# Antibody Fv variants against an ASCH domain-containing protein

The starting design is an antibody Fv that sits across the strands and an adjoining loop of an ASCH domain-containing protein. All structures and binding outcomes here come from computation, not experiment.

Target sequence: MMFSRELRDAVARGEITVSIRLWSRPQVKVGGRYPTAGVLIEVDSLDVLPFSAVTEDDVRASGETDRETLRERAAHSGPIDDATLVYRVEFHVV

Starting design: VH: EVQLVQSGAEVKKPGASVKVSCKASGYTSTNVVIHWVRQAPGQGLEWIGGILVKYGTTKYRQKFQGRVTMTADTSTSTVYMELSSLRSEDTAVYYCARQNIRYTPGQNNPRRHVWGQGTLVTVSS VL: DVQVTQSPSSLSASVGDRVTITCRSSQSDDDDNVIDTWSWYLHKPGKAPQLLIYEASNRASGVPDRFSGSGSGTDFTLTISSLQPEDFATYYCMQSEILTLTFGQGTKVEIK

A model of the two together, with the target as the first chain:
Amino acid sequence: MMFSRELRDAVARGEITVSIRLWSRPQVKVGGRYPTAGVLIEVDSLDVLPFSAVTEDDVRASGETDRETLRERAAHSGPIDDATLVYRVEFHVV
Amino acid sequence: EVQLVQSGAEVKKPGASVKVSCKASGYTSTNVVIHWVRQAPGQGLEWIGGILVKYGTTKYRQKFQGRVTMTADTSTSTVYMELSSLRSEDTAVYYCARQNIRYTPGQNNPRRHVWGQGTLVTVSS
Amino acid sequence: DVQVTQSPSSLSASVGDRVTITCRSSQSDDDDNVIDTWSWYLHKPGKAPQLLIYEASNRASGVPDRFSGSGSGTDFTLTISSLQPEDFATYYCMQSEILTLTFGQGTKVEIK
Repeated sequence: MMFSRELRDAVARGEITVSIRLWSRPQVKVGGRYPTAGVLIEVDSLDVLPFSAVTEDDVRASGETDRETLRERAAHSGPIDDATLVYRVEFHVV
Repeated sequence: EVQLVQSGAEVKKPGASVKVSCKASGYTSTNVVIHWVRQAPGQGLEWIGGILVKYGTTKYRQKFQGRVTMTADTSTSTVYMELSSLRSEDTAVYYCARQNIRYTPGQNNPRRHVWGQGTLVTVSS
Repeated sequence: DVQVTQSPSSLSASVGDRVTITCRSSQSDDDDNVIDTWSWYLHKPGKAPQLLIYEASNRASGVPDRFSGSGSGTDFTLTISSLQPEDFATYYCMQSEILTLTFGQGTKVEIK
């Protein structure tokens, strides 16, 4: 799992614990450990939900200031509207 | 242990609709997808669509868009598939299949792909 | 939209033979996918499909070890190392995406 340069320090400090991903298939496993941002993270949960179900707590935990910024950052592989299914990855620094 | 029990066989005339049910016993989580898959005589397995039960979100194969509707009743642990404007080509065995959307360490996958027993739908005049 | 091509469409083999069935996805995957979502199913008339292999290479519970899966990316293989009389069936590969399943066309395996 990769993070933008802006977010890497916050990931490494353990301040970011959620990532919203537009994937067609899962790219992480629960219990999997992944080097990123100079640290090792472990995935605690992996869920699928429509973007409309992403909460304000999820936005903050992802390190974004607002929902629209999260939408723009997550839209790497295509547009995201409220019905678009996304992955919610919850993780922690090991 | 989760089982999927489908409603009984149906005989329909062309132009009618059919609604097949798929009830989960032991169903404790809505964090699943229920897929519908059919097999017509002499044909392979054909995916019709799926429903993410927790949110009611559906996706249908384009071939069935406009003729199929999938719904979930979480209070009864039952998912429904309704197919309208039936044709003789819709004669098939219809299966529901349950897919967990979480990867859980230590579980082998017999529960990710639990299948119902199938429902024969015959469309004839 | 993913297209899946399965080959061969049918084969005849003797008990004890090694059988190989292949599936290919039409979509080149440029994403870093760490989980292959390929499965292999066995299907006999009058029965629900039975899962053999999940995540490309993991054998489902109760499946004999003569069944193995391999491959990654766009090319996947099911191997039956020593065909048994009970293995005559139709075999399907399946790729799953978010809320979507794509089946191969099937391979009918007949015992000589």

Binder residues carry H: or L: for the heavy or light chain, and target residues have no prefix. Numbering runs sequentially along each chain, without an antibody scheme.

CDR-H2 and CDR-H3 cover the target's Asp47 to Pro50 strand, reaching Ala53 and Val30. The light chain follows the loop from Ser24 to Lys29, making salt bridges with Arg25 and Lys29, while CDR-L3 also meets a hydrophobic patch of Val48, Leu85 and Tyr87.

## H:Tyr55 to Trp

H:Tyr55, in CDR-H2, rests against Leu49, Pro50 and Ala53. With Trp in its place, predicted binding is essentially unchanged, and the starting design remains the running best. The indole touches the same residues, suggesting that either aromatic ring can cover this nonpolar surface.

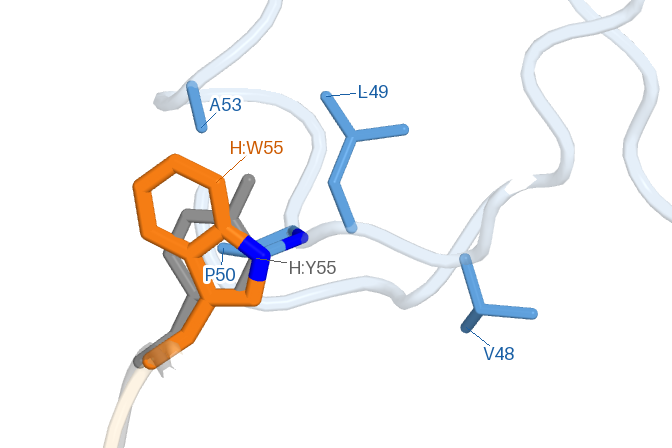
H:Tyr55 to Trp, with the old side chain gray, the new one orange, and target residues Val48, Leu49, Pro50 and Ala53 blue. These views use one predicted model apiece and draw its polar contacts as dashes; the discussion ignores those that don't recur across predictions.

## H:Tyr55 to Met

This mutant swaps the ring over Leu49, Pro50 and Ala53 for a flexible Met. Predicted binding is sharply reduced. The Fv can no longer be placed reliably on the target, so hydrophobicity alone seems a poor substitute for a broad, rigid ring.

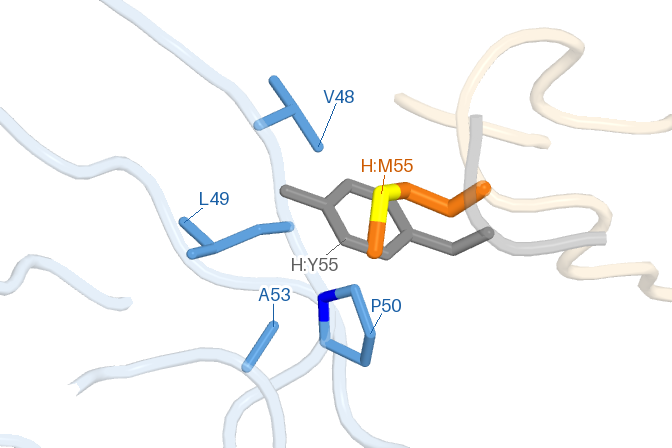
H:Tyr55 to Met, beside target Val48, Leu49, Pro50 and Ala53.

## L:Glu97 to Trp

In CDR-L3, L:Glu97 lies against Ser24 and Arg25. Changing it to Trp leaves predicted binding about level. Trp keeps the Arg25 contact and L:Ile98 now leans on Ser24, but L:Thr37 leaves Pro26, so gains and losses may cancel.

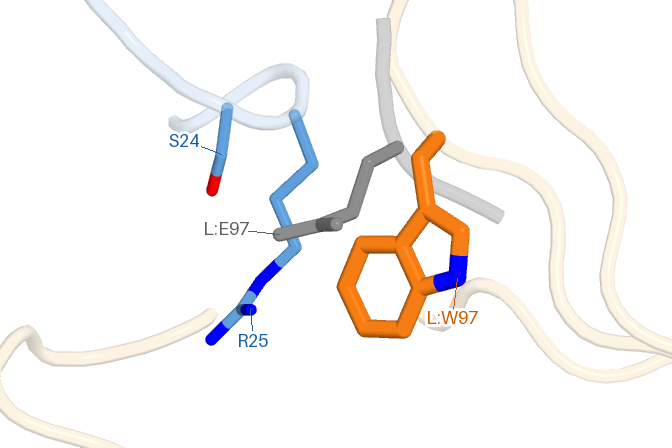
L:Glu97 to Trp, with target Ser24 and Arg25.

## L:Asn33 to Gln

L:Asn33 of CDR-L1, which only grazes Arg25, Pro26 and Gln27, is lengthened to Gln. Predicted binding hardly moves. Gln settles against Arg25, a gain perhaps offset by losing the L:Thr37 contact with Pro26 and the salt bridge from L:Glu55 to Lys29.

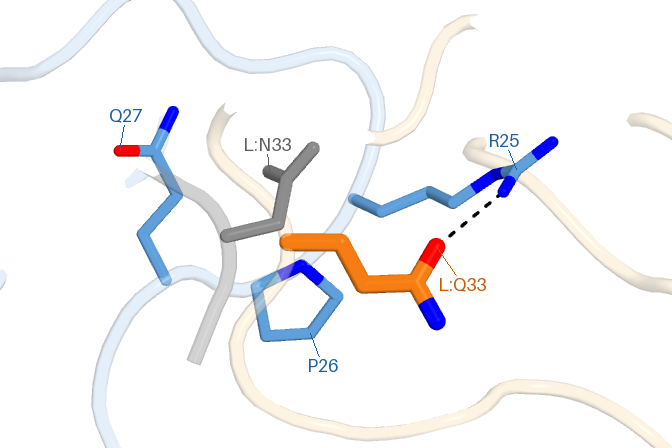
L:Asn33 to Gln, near target Arg25, Pro26 and Gln27.

## H:Tyr55 to Asp

Asp replaces the tyrosine that covers Leu49, Pro50 and Ala53. The change greatly reduces predicted binding, and no dependable pose emerges. A short, charged side chain probably cannot cover this patch and is costly to bury against it.

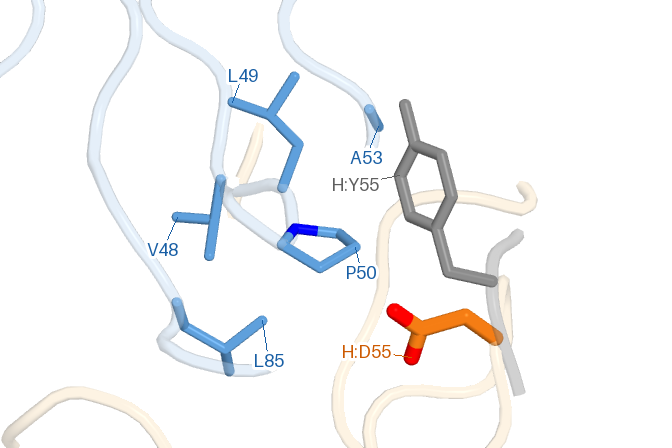
H:Tyr55 to Asp, with target Val48, Leu49, Pro50, Ala53 and Leu85.

## L:Val34 to Asn

L:Val34, touching Gln27 from CDR-L1, becomes a polar Asn. Predicted binding stays much the same. Asn finds no lasting partner on the target, which implies that the valine contact contributes little.

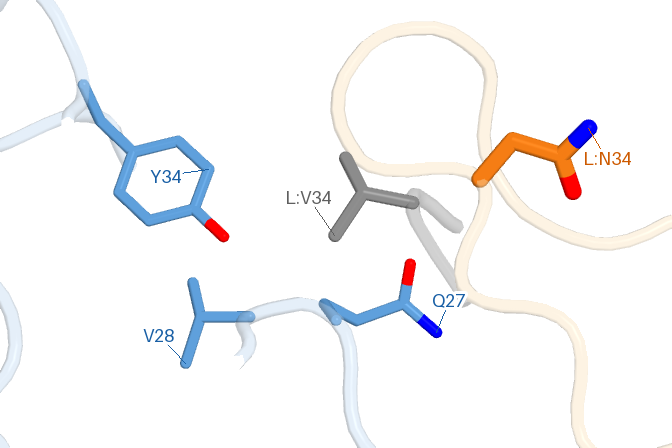
L:Val34 to Asn, with target Gln27, Val28 and Tyr34.

## L:Ile35 to Glu

The neighbouring L:Ile35 lies along Pro26, Val28 and Lys29. Substituting Glu makes no appreciable difference to predicted binding. Glu holds no stable contact, and the links from L:Thr37 to Pro26, L:Glu55 to Lys29 and L:Glu97 to Arg25 also disappear. The contacts do not explain why so much loss is tolerated.

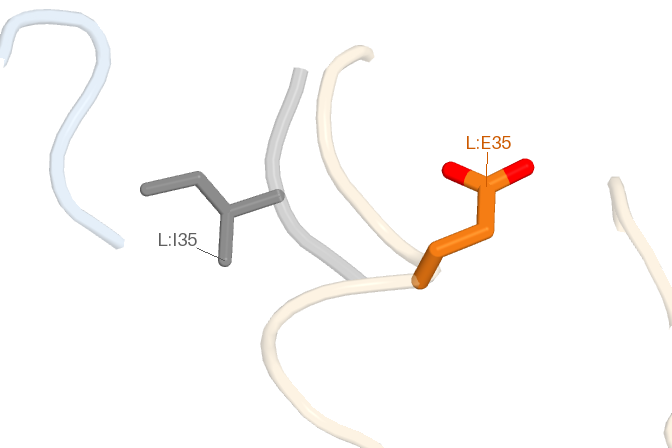
L:Ile35 to Glu, with the old binder overlaid on the new pose and no target residue near enough to draw.

## L:Ile98 to Tyr

L:Ile98 of CDR-L3 nestles against Val48, Leu85 and Tyr87, and its backbone hydrogen-bonds to that of Ser24. With Tyr here, predicted binding is strongly reduced.

The pose shifts, with Tyr lying along Leu46, Asp47 and Val48 and hydrogen-bonding to the Leu46 and Val48 backbone. H:Tyr55 trades Pro50 for Asp47 and H:Thr57 engages Val48, while H:Ile101 loses Val48 and H:Arg102 loses its salt bridge to Asp47. The ring is probably too large for the original site, and the new hydrogen bonds appear not to repay the disruption.

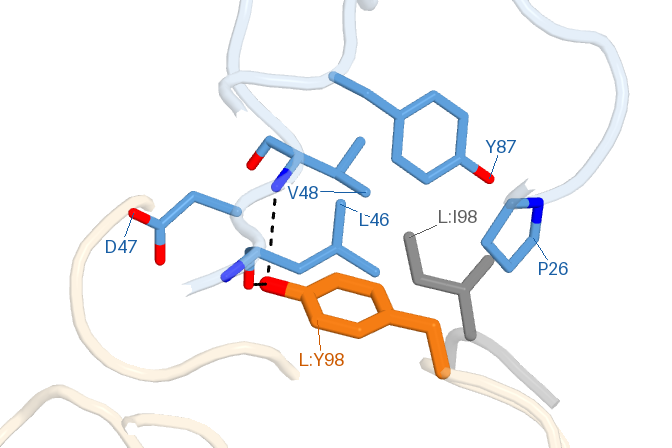
L:Ile98 to Tyr, with the old binder overlaid on the new pose, among target Pro26, Leu46, Asp47, Val48 and Tyr87.

## H:Arg102 to His

H:Arg102, in CDR-H3, sits against Asp47 and forms a salt bridge with it. Replacing it with His improves predicted binding, and this mutant becomes the running best. His stays against Asp47, now with a hydrogen bond. A compact ring may fit this strand better than a long, flexible Arg, even without the salt bridge.

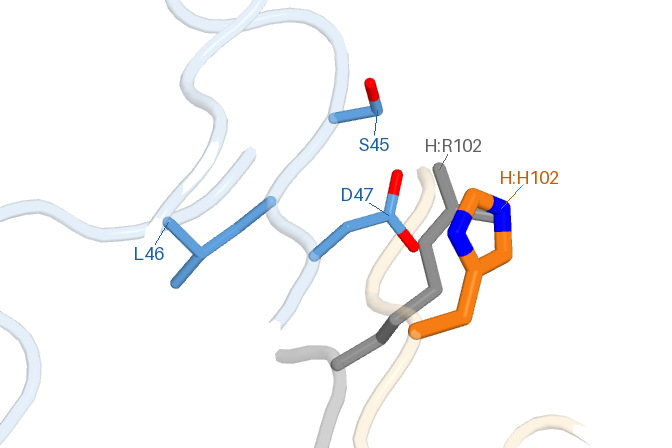
H:Arg102 to His, beside target Ser45, Leu46 and Asp47.

## L:Val34 to Ala

In the running best, which now carries H:His102, L:Val34 merely brushes Gln27. Trimming it to Ala leaves predicted binding effectively unchanged. Ala skims Arg25, Pro26 and Gln27, so neither side chain seems to supply much.

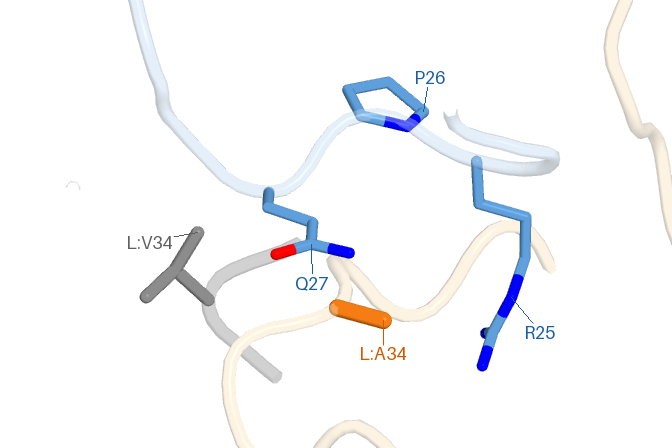
L:Val34 to Ala, with the old binder overlaid on the new pose, near target Arg25, Pro26 and Gln27.

## H:Val33 to Ala

H:Val33 of CDR-H1 has no persistent contact with the target. When it becomes Ala, predicted binding is improved, and the change joins H:His102 in the running best. Ala does not engage the target either, but H:Ile101 gains a main-chain hydrogen bond with Val48, and L:Ile98 reaches Val86. Removing bulk may let the neighbouring loops seat more closely.

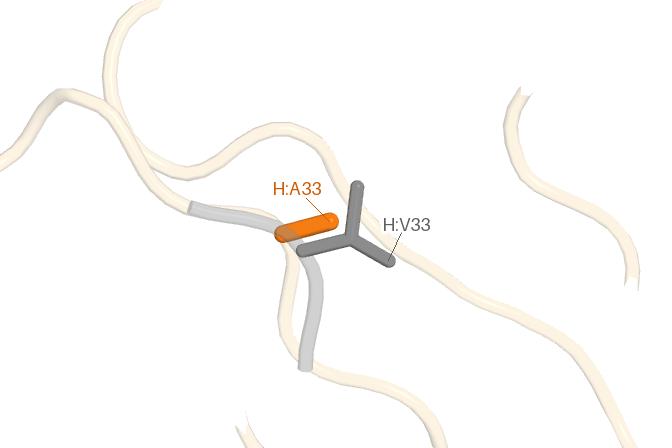
H:Val33 to Ala, with no target residue close enough to show.

## L:Trp38 to Leu

L:Trp38, in CDR-L1, also lacks a regular target partner and is changed to Leu. Predicted binding improves, making this mutant the running best.

Leu itself stays off the target, but the contacts around it rearrange. L:Ser26 forms a backbone hydrogen bond to Arg25, L:Ser28 rests on Arg25, and L:Asp30 meets Trp23. Meanwhile L:Thr37 loses a contact with Arg25 and L:Glu97 a hydrogen bond to Ser24. The smaller side chain plausibly lets CDR-L1 lie more snugly along the target loop.

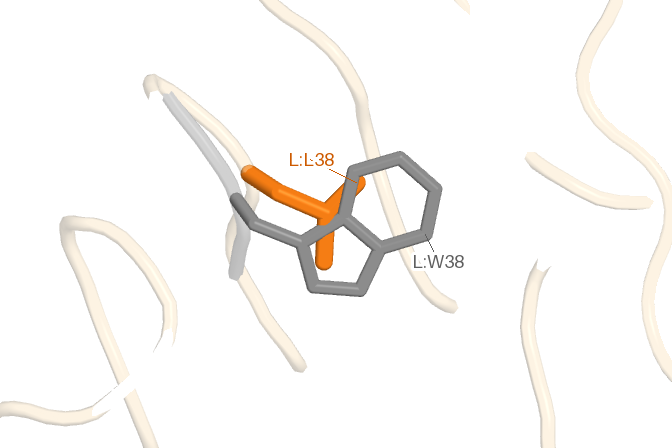
L:Trp38 to Leu, with no target residue within drawing range.

## L:Ile35 to Val

L:Ile35 now touches the stretch from Pro26 to Lys29 and shares a main-chain hydrogen bond with Pro26. Shortening it to Val yields similar predicted binding, so Ile stays. Val keeps Pro26, Val28 and Lys29 but loses Gln27 and the hydrogen bond. A gained contact between H:Leu52 and Val48 may compensate, though the Glu mutant suggests that this position is simply tolerant.

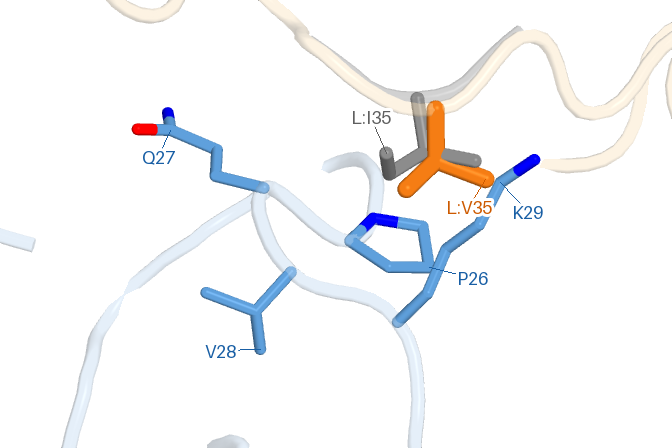
L:Ile35 to Val, along target Pro26, Gln27, Val28 and Lys29.

## L:Val34 to Ala, alongside H:Ala33 and L:Leu38

In the current running best, L:Val34 rests against Arg25, giving the Ala change a different setting. Predicted binding holds roughly steady, and Val is kept. Ala makes only glancing contact with Arg25, Pro26 and Gln27, so the closer fit of Val appears dispensable.

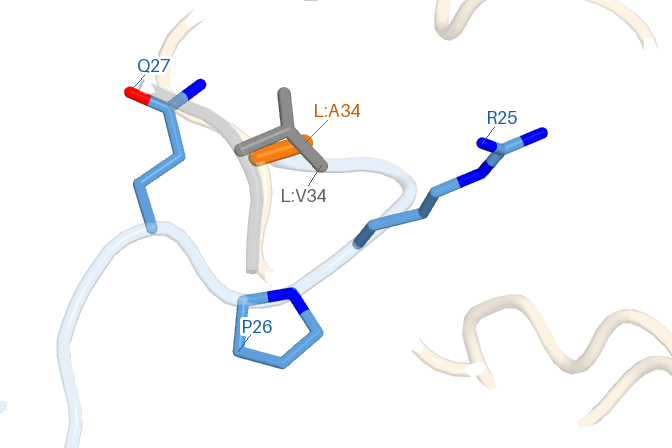
L:Val34 to Ala, beside target Arg25, Pro26 and Gln27.

## L:Val34 to Gly

Gly removes the L:Val34 side chain that meets Arg25 altogether. There is no clear change in predicted binding, and the running best stands. Gly only skirts Pro26 and Gln27, consistent with a position that asks little of its side chain.

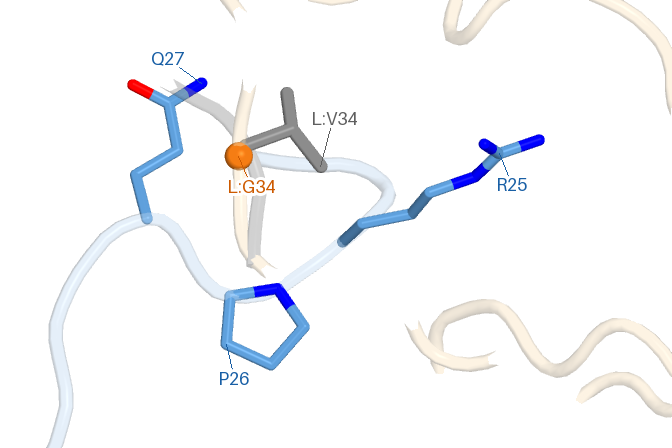
L:Val34 to Gly, near target Arg25, Pro26 and Gln27.

## H:Arg102 to His, H:Val33 to Ala and L:Trp38 to Leu together

The overall best carries these three changes. Its predicted binding is greatly improved over the start, and its interface is modelled with confidence.

Final design: VH: EVQLVQSGAEVKKPGASVKVSCKASGYTSTNVAIHWVRQAPGQGLEWIGGILVKYGTTKYRQKFQGRVTMTADTSTSTVYMELSSLRSEDTAVYYCARQNIHYTPGQNNPRRHVWGQGTLVTVSS VL: DVQVTQSPSSLSASVGDRVTITCRSSQSDDDDNVIDTLSWYLHKPGKAPQLLIYEASNRASGVPDRFSGSGSGTDFTLTISSLQPEDFATYYCMQSEILTLTFGQGTKVEIK

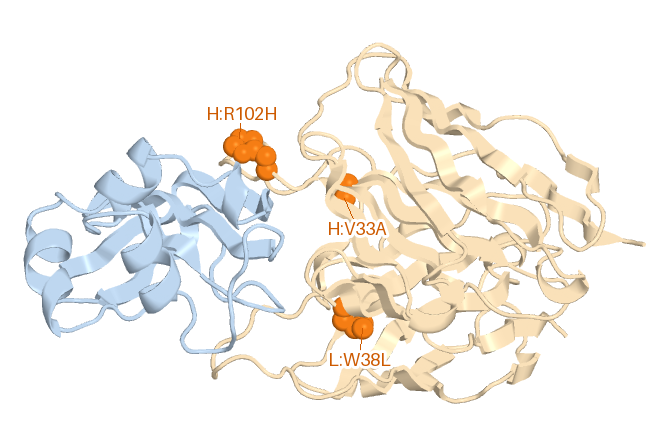
The whole final complex, with the target pale blue, the binder pale orange and the side chains that differ from the start as orange spheres.

## What this target wants from a binder

The predictions favor two hydrophobic anchors: an aromatic ring at H:55 over Leu49, Pro50 and Ala53, and a branched aliphatic Ile at L:98 against Val48 and Leu85 to Tyr87. At H:102 they prefer a hydrogen-bonding His to Arg opposite Asp47, with H:Ile101 and H:Tyr103 on either side pairing with the backbone of Val48 and Leu46.

Just behind the interface, the smaller Ala at H:33 and Leu at L:38 are favored, probably because they let the contacting loops settle. The best design surrounds Arg25 with polar light-chain groups, including L:Asp30, L:Gln95 and L:Glu97, although L:33, L:34, L:35 and L:97 each tolerate the substitutions tried. The changes to avoid, judging by predicted binding, are replacing the H:55 ring with Met or Asp and putting a bulky Tyr at L:98.